Designing a minibinder against the lipoprotein LprI

A leucine on a loop rich in serine and glycine marks this site on the bacterial lipoprotein LprI, beside strands bearing aromatic side chains. The binder is a helical protein of 91 residues. All structures and binding effects described here come from computation, not measurement.

Target sequence: MQEAYQTRLVQLAIADPATATPPVLTYRCPTQDGPLTAQFYNQFDPKTAVLNWKGDQVIVFVELSGSGARYGRQGIEYWEHQGEVRLDFHGATFVCRTS

Starting binder sequence: SILDYDPENEEDVEKFFETNNELAAKALNYLHQNKGSKSKKAREAKRFMDLVDKYGPLSPSDDMKKFRKQVRKLKKNKRFRRLVRVVERLQ

The binder's first helix runs from the target's Leu64 past Phe40 to Pro23. Its second and third helices, and the loop joining them, gather around the target loop from Glu63 to Gly68. Every swap is in the binder, and each variant is compared with the template, the best design so far.

1. In which direction does F17Y+L58A+Q70E push predicted binding? Sharply downward, and no reliable pose emerges. All three original residues meet the target's Gly66: Phe17 and Leu58 pack against it, and Leu58 and Gln70 hydrogen-bond to its backbone. Adding a hydroxyl, a gap and a charge around one glycine may be too disruptive.

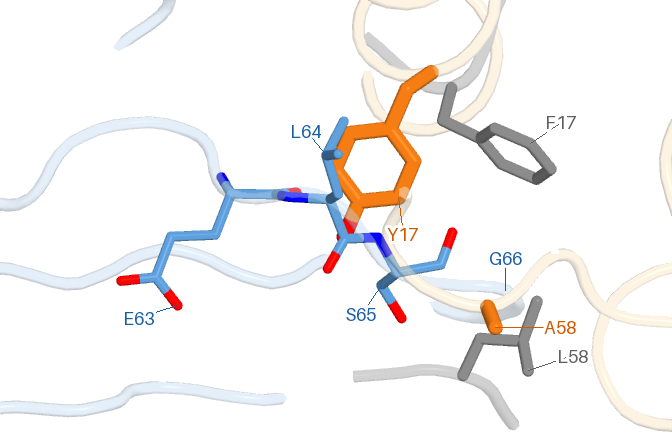
F17Y and L58A overlaid on the earlier pose near target Leu64 to Gly66, with old side chains gray, new ones orange and target residues blue. Each close-up shows one of several predicted models, with close polar atoms joined by dashes; the discussion ignores those that don't recur across predictions.

2. How would you describe the predicted impact of F17Y+Q33M? Strongly negative, with no dependable placement. In the first helix, Phe17 rests on the target's Gly66 and Gln33 on its Pro23. Both variants containing Tyr17 fare badly, hinting that its hydroxyl fits poorly, though it is never tested alone.

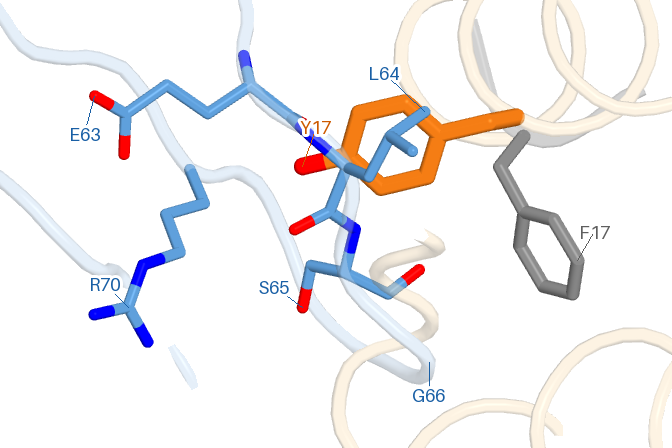
F17Y overlaid on the earlier pose, near target Ser65, Gly66 and Arg70.

3. How does E18Y+L28M+L58Y look for predicted binding? Very poor, and the docking is uncertain. The template's Glu18 lies against the target's Val62, Leu28 against Phe40 and Glu80, and Leu58 against Gly66. Two new aromatic rings might crowd the interface.

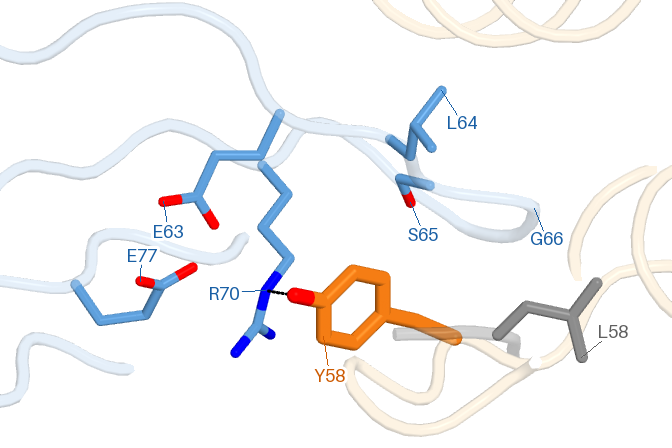
L58Y beside target Ser65, Gly66 and Arg70.

4. Does L28I+N29Q improve predicted recognition of the target? Yes, greatly. In the first helix, Ile28 keeps leucine's contacts with the target's Phe40 and Glu80. Asn29 touches only the target's Pro23, whereas the longer Gln29 also reaches Leu25 and Phe40. Fuller coverage of this hydrophobic patch may explain the gain, although the swaps are not separated. Both enter the template.

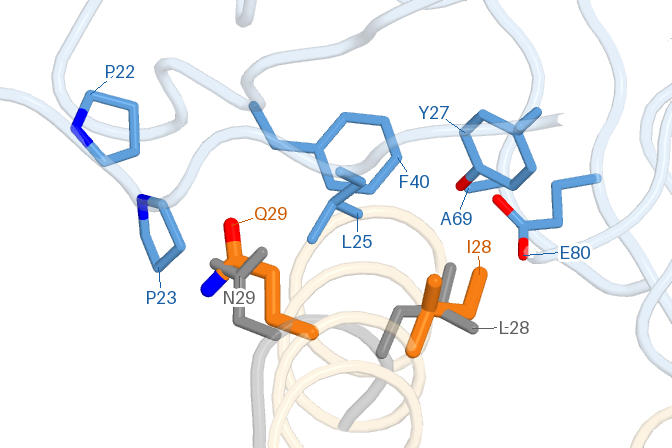
L28I and N29Q among target Pro23, Leu25, Phe40 and Glu80.

5. True or false: E22R+L58V+F67T weakens predicted binding. True, severely, and no credible pose remains. The binder's Glu22 forms a salt bridge with the target's Lys47, which arginine would probably repel. The smaller replacements for binder Leu58 and Phe67 also offer less surface to the target's Leu64 to Gly66 stretch.

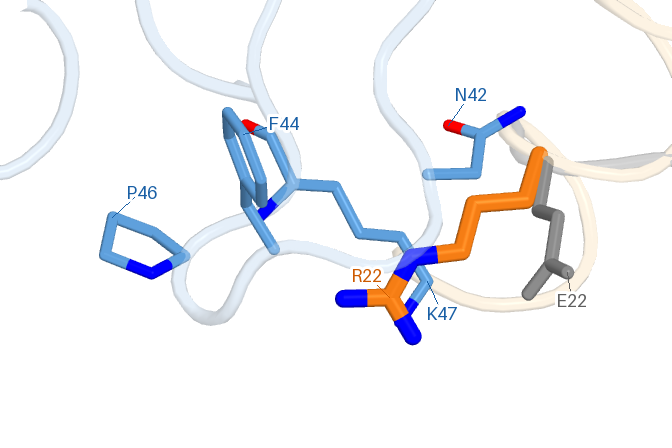
E22R overlaid on the earlier pose, near target Asn42 and Lys47.

6. Which way does predicted binding move with N21M+H32V+Q70N? Far downward, leaving the pose unresolved. Each original residue makes hydrogen bonds: Asn21 to the target's Tyr71 and Arg70 backbone, His32 to its Tyr27, and Gln70 to its Gly66 backbone. Methionine and valine lack equivalent polar groups, and asparagine may be too short.

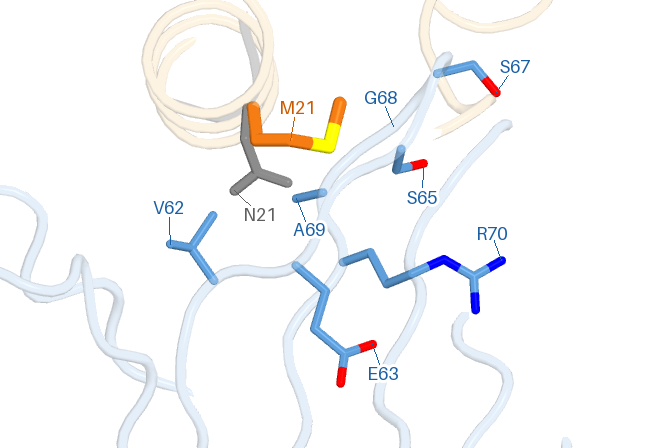
N21M overlaid on the earlier pose, near target Val62, Ala69 and Arg70.

7. In which direction does T19I+Q29D+K35E push predicted binding? Steeply downward, with no trustworthy complex. The binder's Thr19 has no lasting target contact. Asp29 would bring charge to the target's hydrophobic Pro23, Leu25 and Phe40, while Glu35 could not donate the hydrogen bond Lys35 makes to the target's Ser99 backbone.

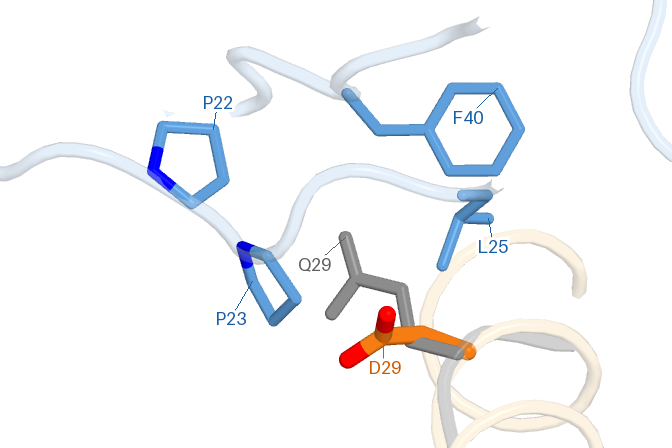
Q29D overlaid on the earlier pose, near target Pro23, Leu25 and Phe40.

8. How would you describe the predicted impact of E14I+N21W+A25Y? Heavily negative, and the binder finds no convincing position. Its Glu14 only grazes the target's Leu64, but Asn21 nestles against target Val62 and Ala69, and Ala25 against target Phe40. Large rings at these two close approaches would plausibly hold the helix away.

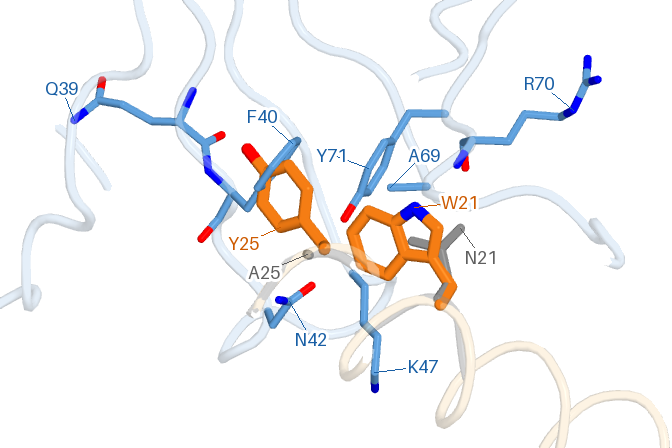
N21W and A25Y overlaid on the earlier pose, near target Phe40, Ala69 and Tyr71.

9. How does Q29L+F67L look for predicted binding? Very poor. Leu29 retains the target's Pro23 and Leu25 but loses Phe40. In the third helix, Leu67 gives up phenylalanine's hold on the target's Leu64 and Ser65. The binder's Asn20 and Asn21 gain contacts while its Lys35, Val52 and Pro57 lose some. Hydrophobicity alone seems insufficient without the right reach.

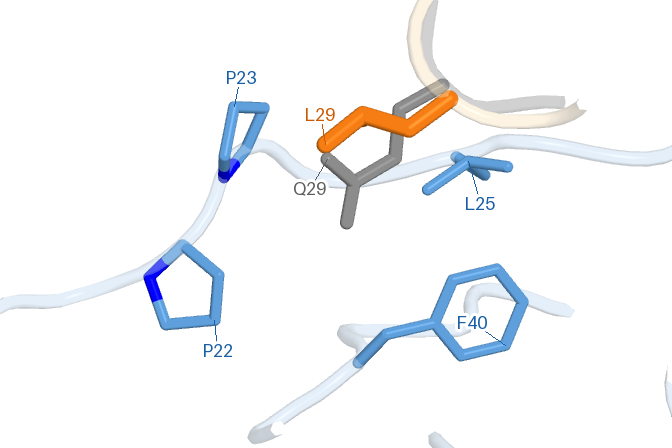
Q29L beside target Pro23, Leu25 and Phe40.

10. Does E18A+L58A improve predicted recognition? No, recognition worsens. Ala18 merely brushes the target's Val62 and Lys47. Ala58 trades leucine's backbone bonds with target Ser65 and Gly66 for one with Arg70, and the binder's Pro57 bonds to Gly66 while leaving target Trp79. The leucine side chain may help position this binder loop.

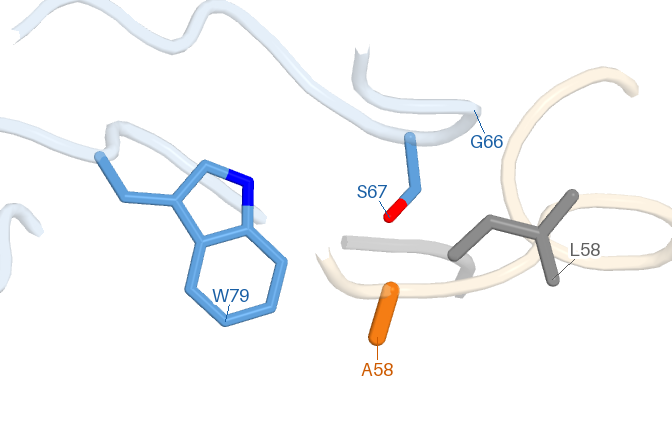
L58A near target Gly66, Ser67 and Trp79.

11. True or false: K35Q+D53H+M64I weakens predicted binding. True, by a wide margin, and no pose is well supported. Asp53, in the second helix, hydrogen-bonds to the target's Ser67 and Gln82, an arrangement a histidine ring may not reproduce. The binder's Lys35 bond to target Ser99 is also at risk, whereas its Met64 only skims target Leu64.

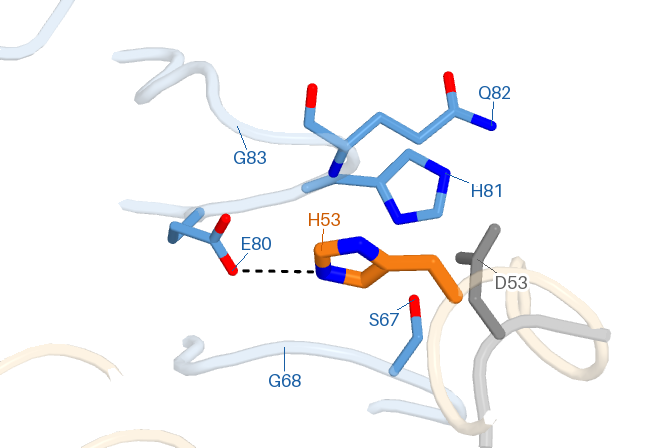
D53H among target Ser67, His81 and Gln82.

12. Which way does predicted binding move with E18Q+A25K+H32N? Far downward, without a settled pose. Gln18 keeps glutamate's size beside the target's Val62, but Lys25 puts a long, charged chain where alanine meets target Phe40. Asn32 may also fall short of the target's Leu25, Tyr27 and Thr98, which histidine covers.

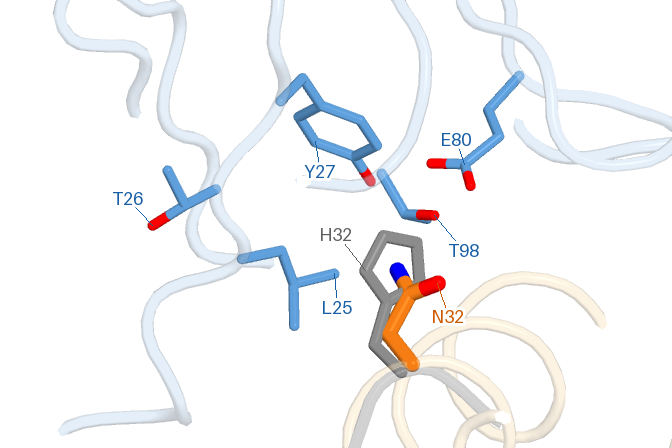
H32N overlaid on the earlier pose, near target Leu25, Tyr27 and Thr98.

13. In which direction does E14Q+V52I+F67L push predicted binding? Sharply downward. Gln14 sits more firmly on the target's Leu64, and Ile52 keeps valine's contact with target Ser67. However, the binder's Leu67 again makes no stable contact, and its Leu58 loses the backbone bonds to target Ser65 and Gly66. The recurrence suggests that phenylalanine's larger ring matters.

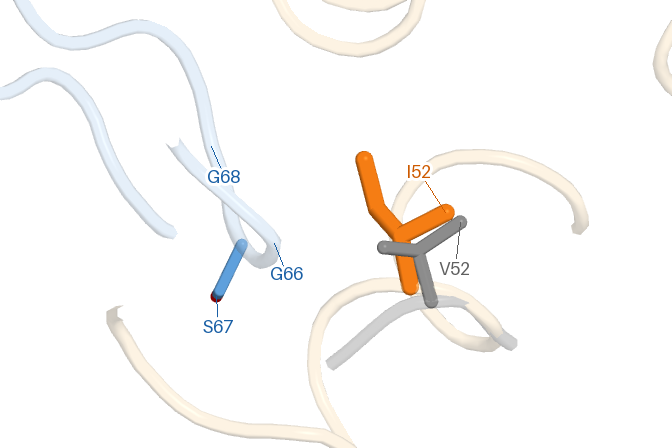
V52I beside target Gly66, Ser67 and Gly68.

14. How would you describe the predicted impact of L58Q+F67R? Strongly negative. Gln58 loses leucine's steady contacts, and the binder's Arg67 scarcely reaches the target's Leu64. Binder Val52, Pro57 and Pro60 also shed contacts. Replacing two hydrophobic side chains with polar ones appears to loosen the grip around the target loop.

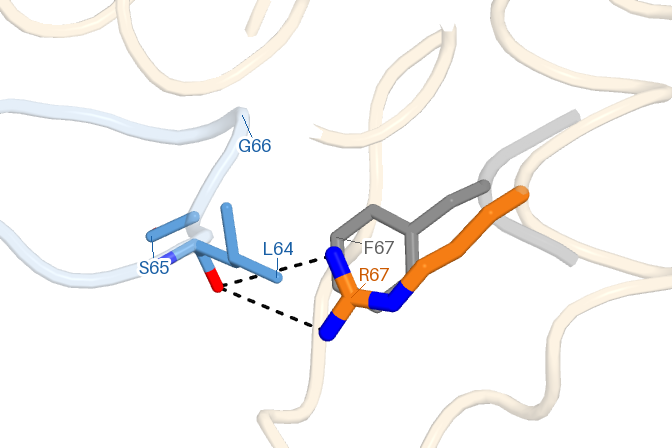
F67R near target Leu64, Ser65 and Gly66.

15. How does E22Q+I28W+V52L look for predicted binding? Very poor, with the binder's placement in doubt. Its Gln22 cannot form a salt bridge with the target's Lys47, and Trp28 may overfill isoleucine's place against target Phe40 and Glu80. Leu52 also adds bulk beside target Ser67, so the cause stays open.

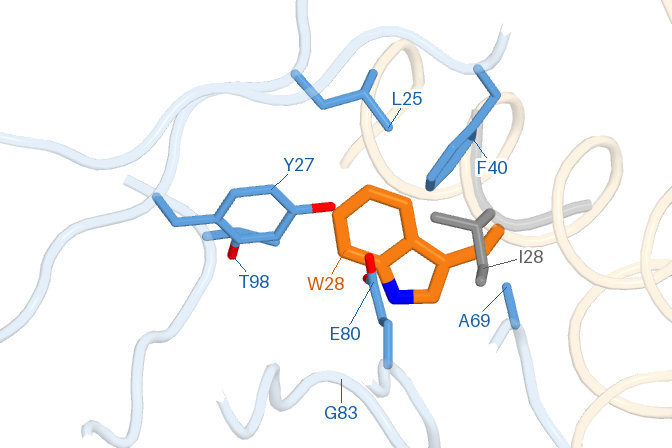
I28W overlaid on the earlier pose, near target Tyr27, Phe40 and Glu80.

16. Does E14M+E18K+L58D improve predicted recognition? No, it declines. Met14 and Lys18 both pack on the target's Leu64, and Lys18 retains Val62. Asp58 touches target Trp79 but, like Ala58, exchanges the Ser65 and Gly66 backbone bonds for one to Arg70. The binder's Asp53 also loses its bond to target Gln82. The new first-helix contacts apparently do not compensate.

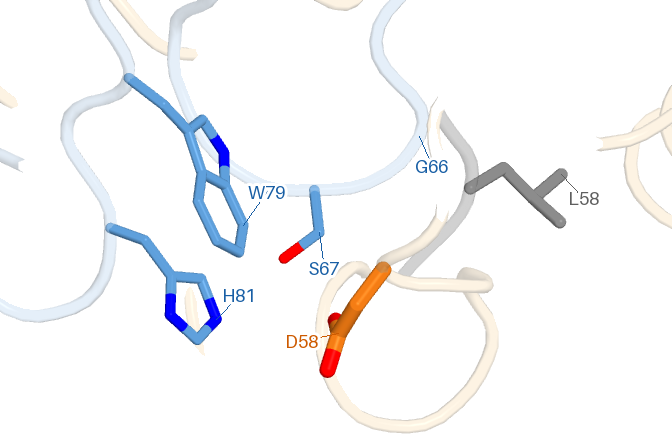
L58D near target Gly66, Ser67 and Trp79.

17. True or false: N21D+I28R+P60I weakens predicted binding. True, drastically, and no reliable pose is found. Asp21 lacks asparagine's ability to donate hydrogen bonds near the target's Arg70 backbone, and Arg28 brings charge against target Phe40. Ile60 removes a rigid loop proline beside target Glu63, Leu64 and Arg70. Any of these could contribute.

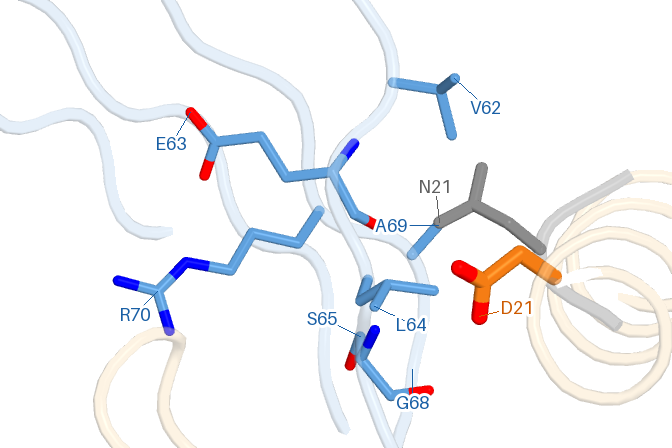
N21D among target Val62, Ala69 and Arg70.

18. Which way does predicted binding move with E18Y+I28V+P60W? Far downward. Tyr18 spreads across the target's Val62, Glu63 and Leu64, and Val28 still meets Phe40 and Glu80. Trp60 keeps only Leu64 of proline's partners, while the binder's Leu58 parts from target Ser65 and Gly66. The bulky tryptophan may displace the binder loop.

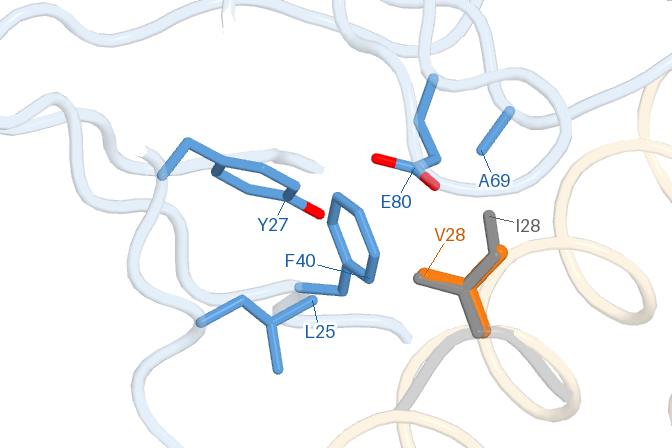
I28V near target Leu25, Phe40 and Glu80.

19. In which direction does E18V+A24S+P60E push predicted binding? Upward. Val18 gives the target's Val62 a hydrophobic partner, and Ser24 stays against target Gly68. Glu60 loses proline's contact with target Arg70 but keeps Glu63 and Leu64, adding a hydrogen bond to the Leu64 backbone. The binder's Phe17 gains a backbone bond with target Ser65, though its Asn21 loses the Tyr71 bond and Gln29 leaves Leu25 and Phe40. The gains presumably outweigh the losses, and all three swaps are kept.

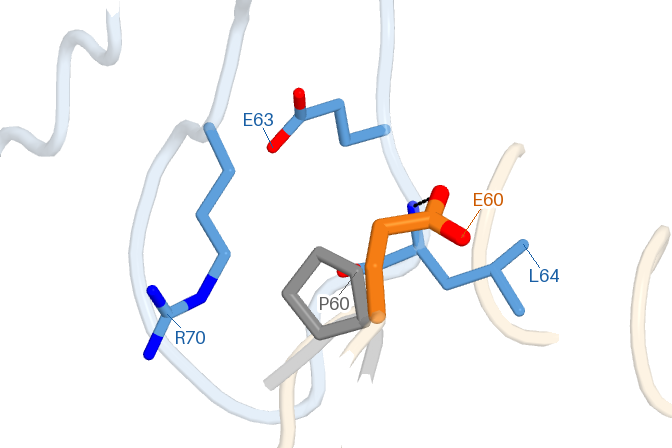
P60E beside target Glu63, Leu64 and Arg70.

The best design is variant 19, carrying E18V+A24S+L28I+N29Q+P60E. Its predicted binding is far better than the starting design's, and its interface is modelled with confidence.

Final binder sequence: SILDYDPENEEDVEKFFVTNNELSAKAIQYLHQNKGSKSKKAREAKRFMDLVDKYGPLSESDDMKKFRKQVRKLKKNKRFRRLVRVVERLQ

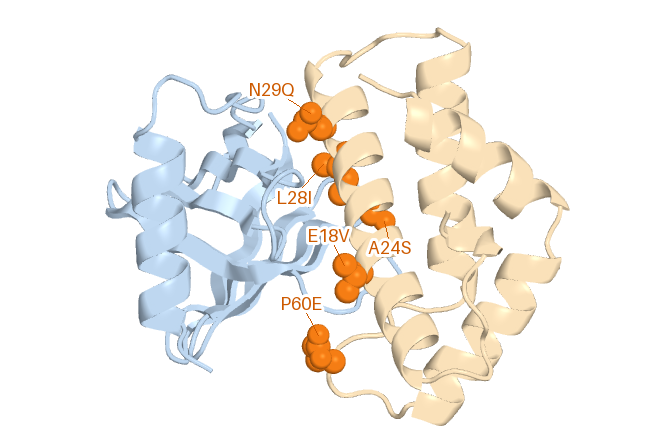
The final complex, with the target pale blue, the binder pale orange and side chains that differ from the start as orange spheres.

What does LprI want from a binder? Because the swaps come in groups, each preference is an inference. Around the target's Glu63 to Gly68 loop, the predictions favor hydrophobic support from binder Phe17, Leu58 and Phe67, with hydrogen bonds to the target backbone from Asn21 and Glu60. Every variant that replaces Phe17, Asn21, Leu58 or Phe67 does worse.

Along the first helix, they favor valine at 18 against target Val62, small side chains at 24 and 25, and isoleucine at 28 against target Phe40. Binder Gln29 and His32 cover the target's Pro23 and Leu25. Two acidic binder residues complete the interface: Glu22 pairs with target Lys47, and Asp53 hydrogen-bonds to target Ser67 and His81.

The predictions argue against large rings at binder positions 21, 25, 28 and 60, new charges facing the target's Phe40, and changes that pull the binder's Leu58 away from the target's Gly66.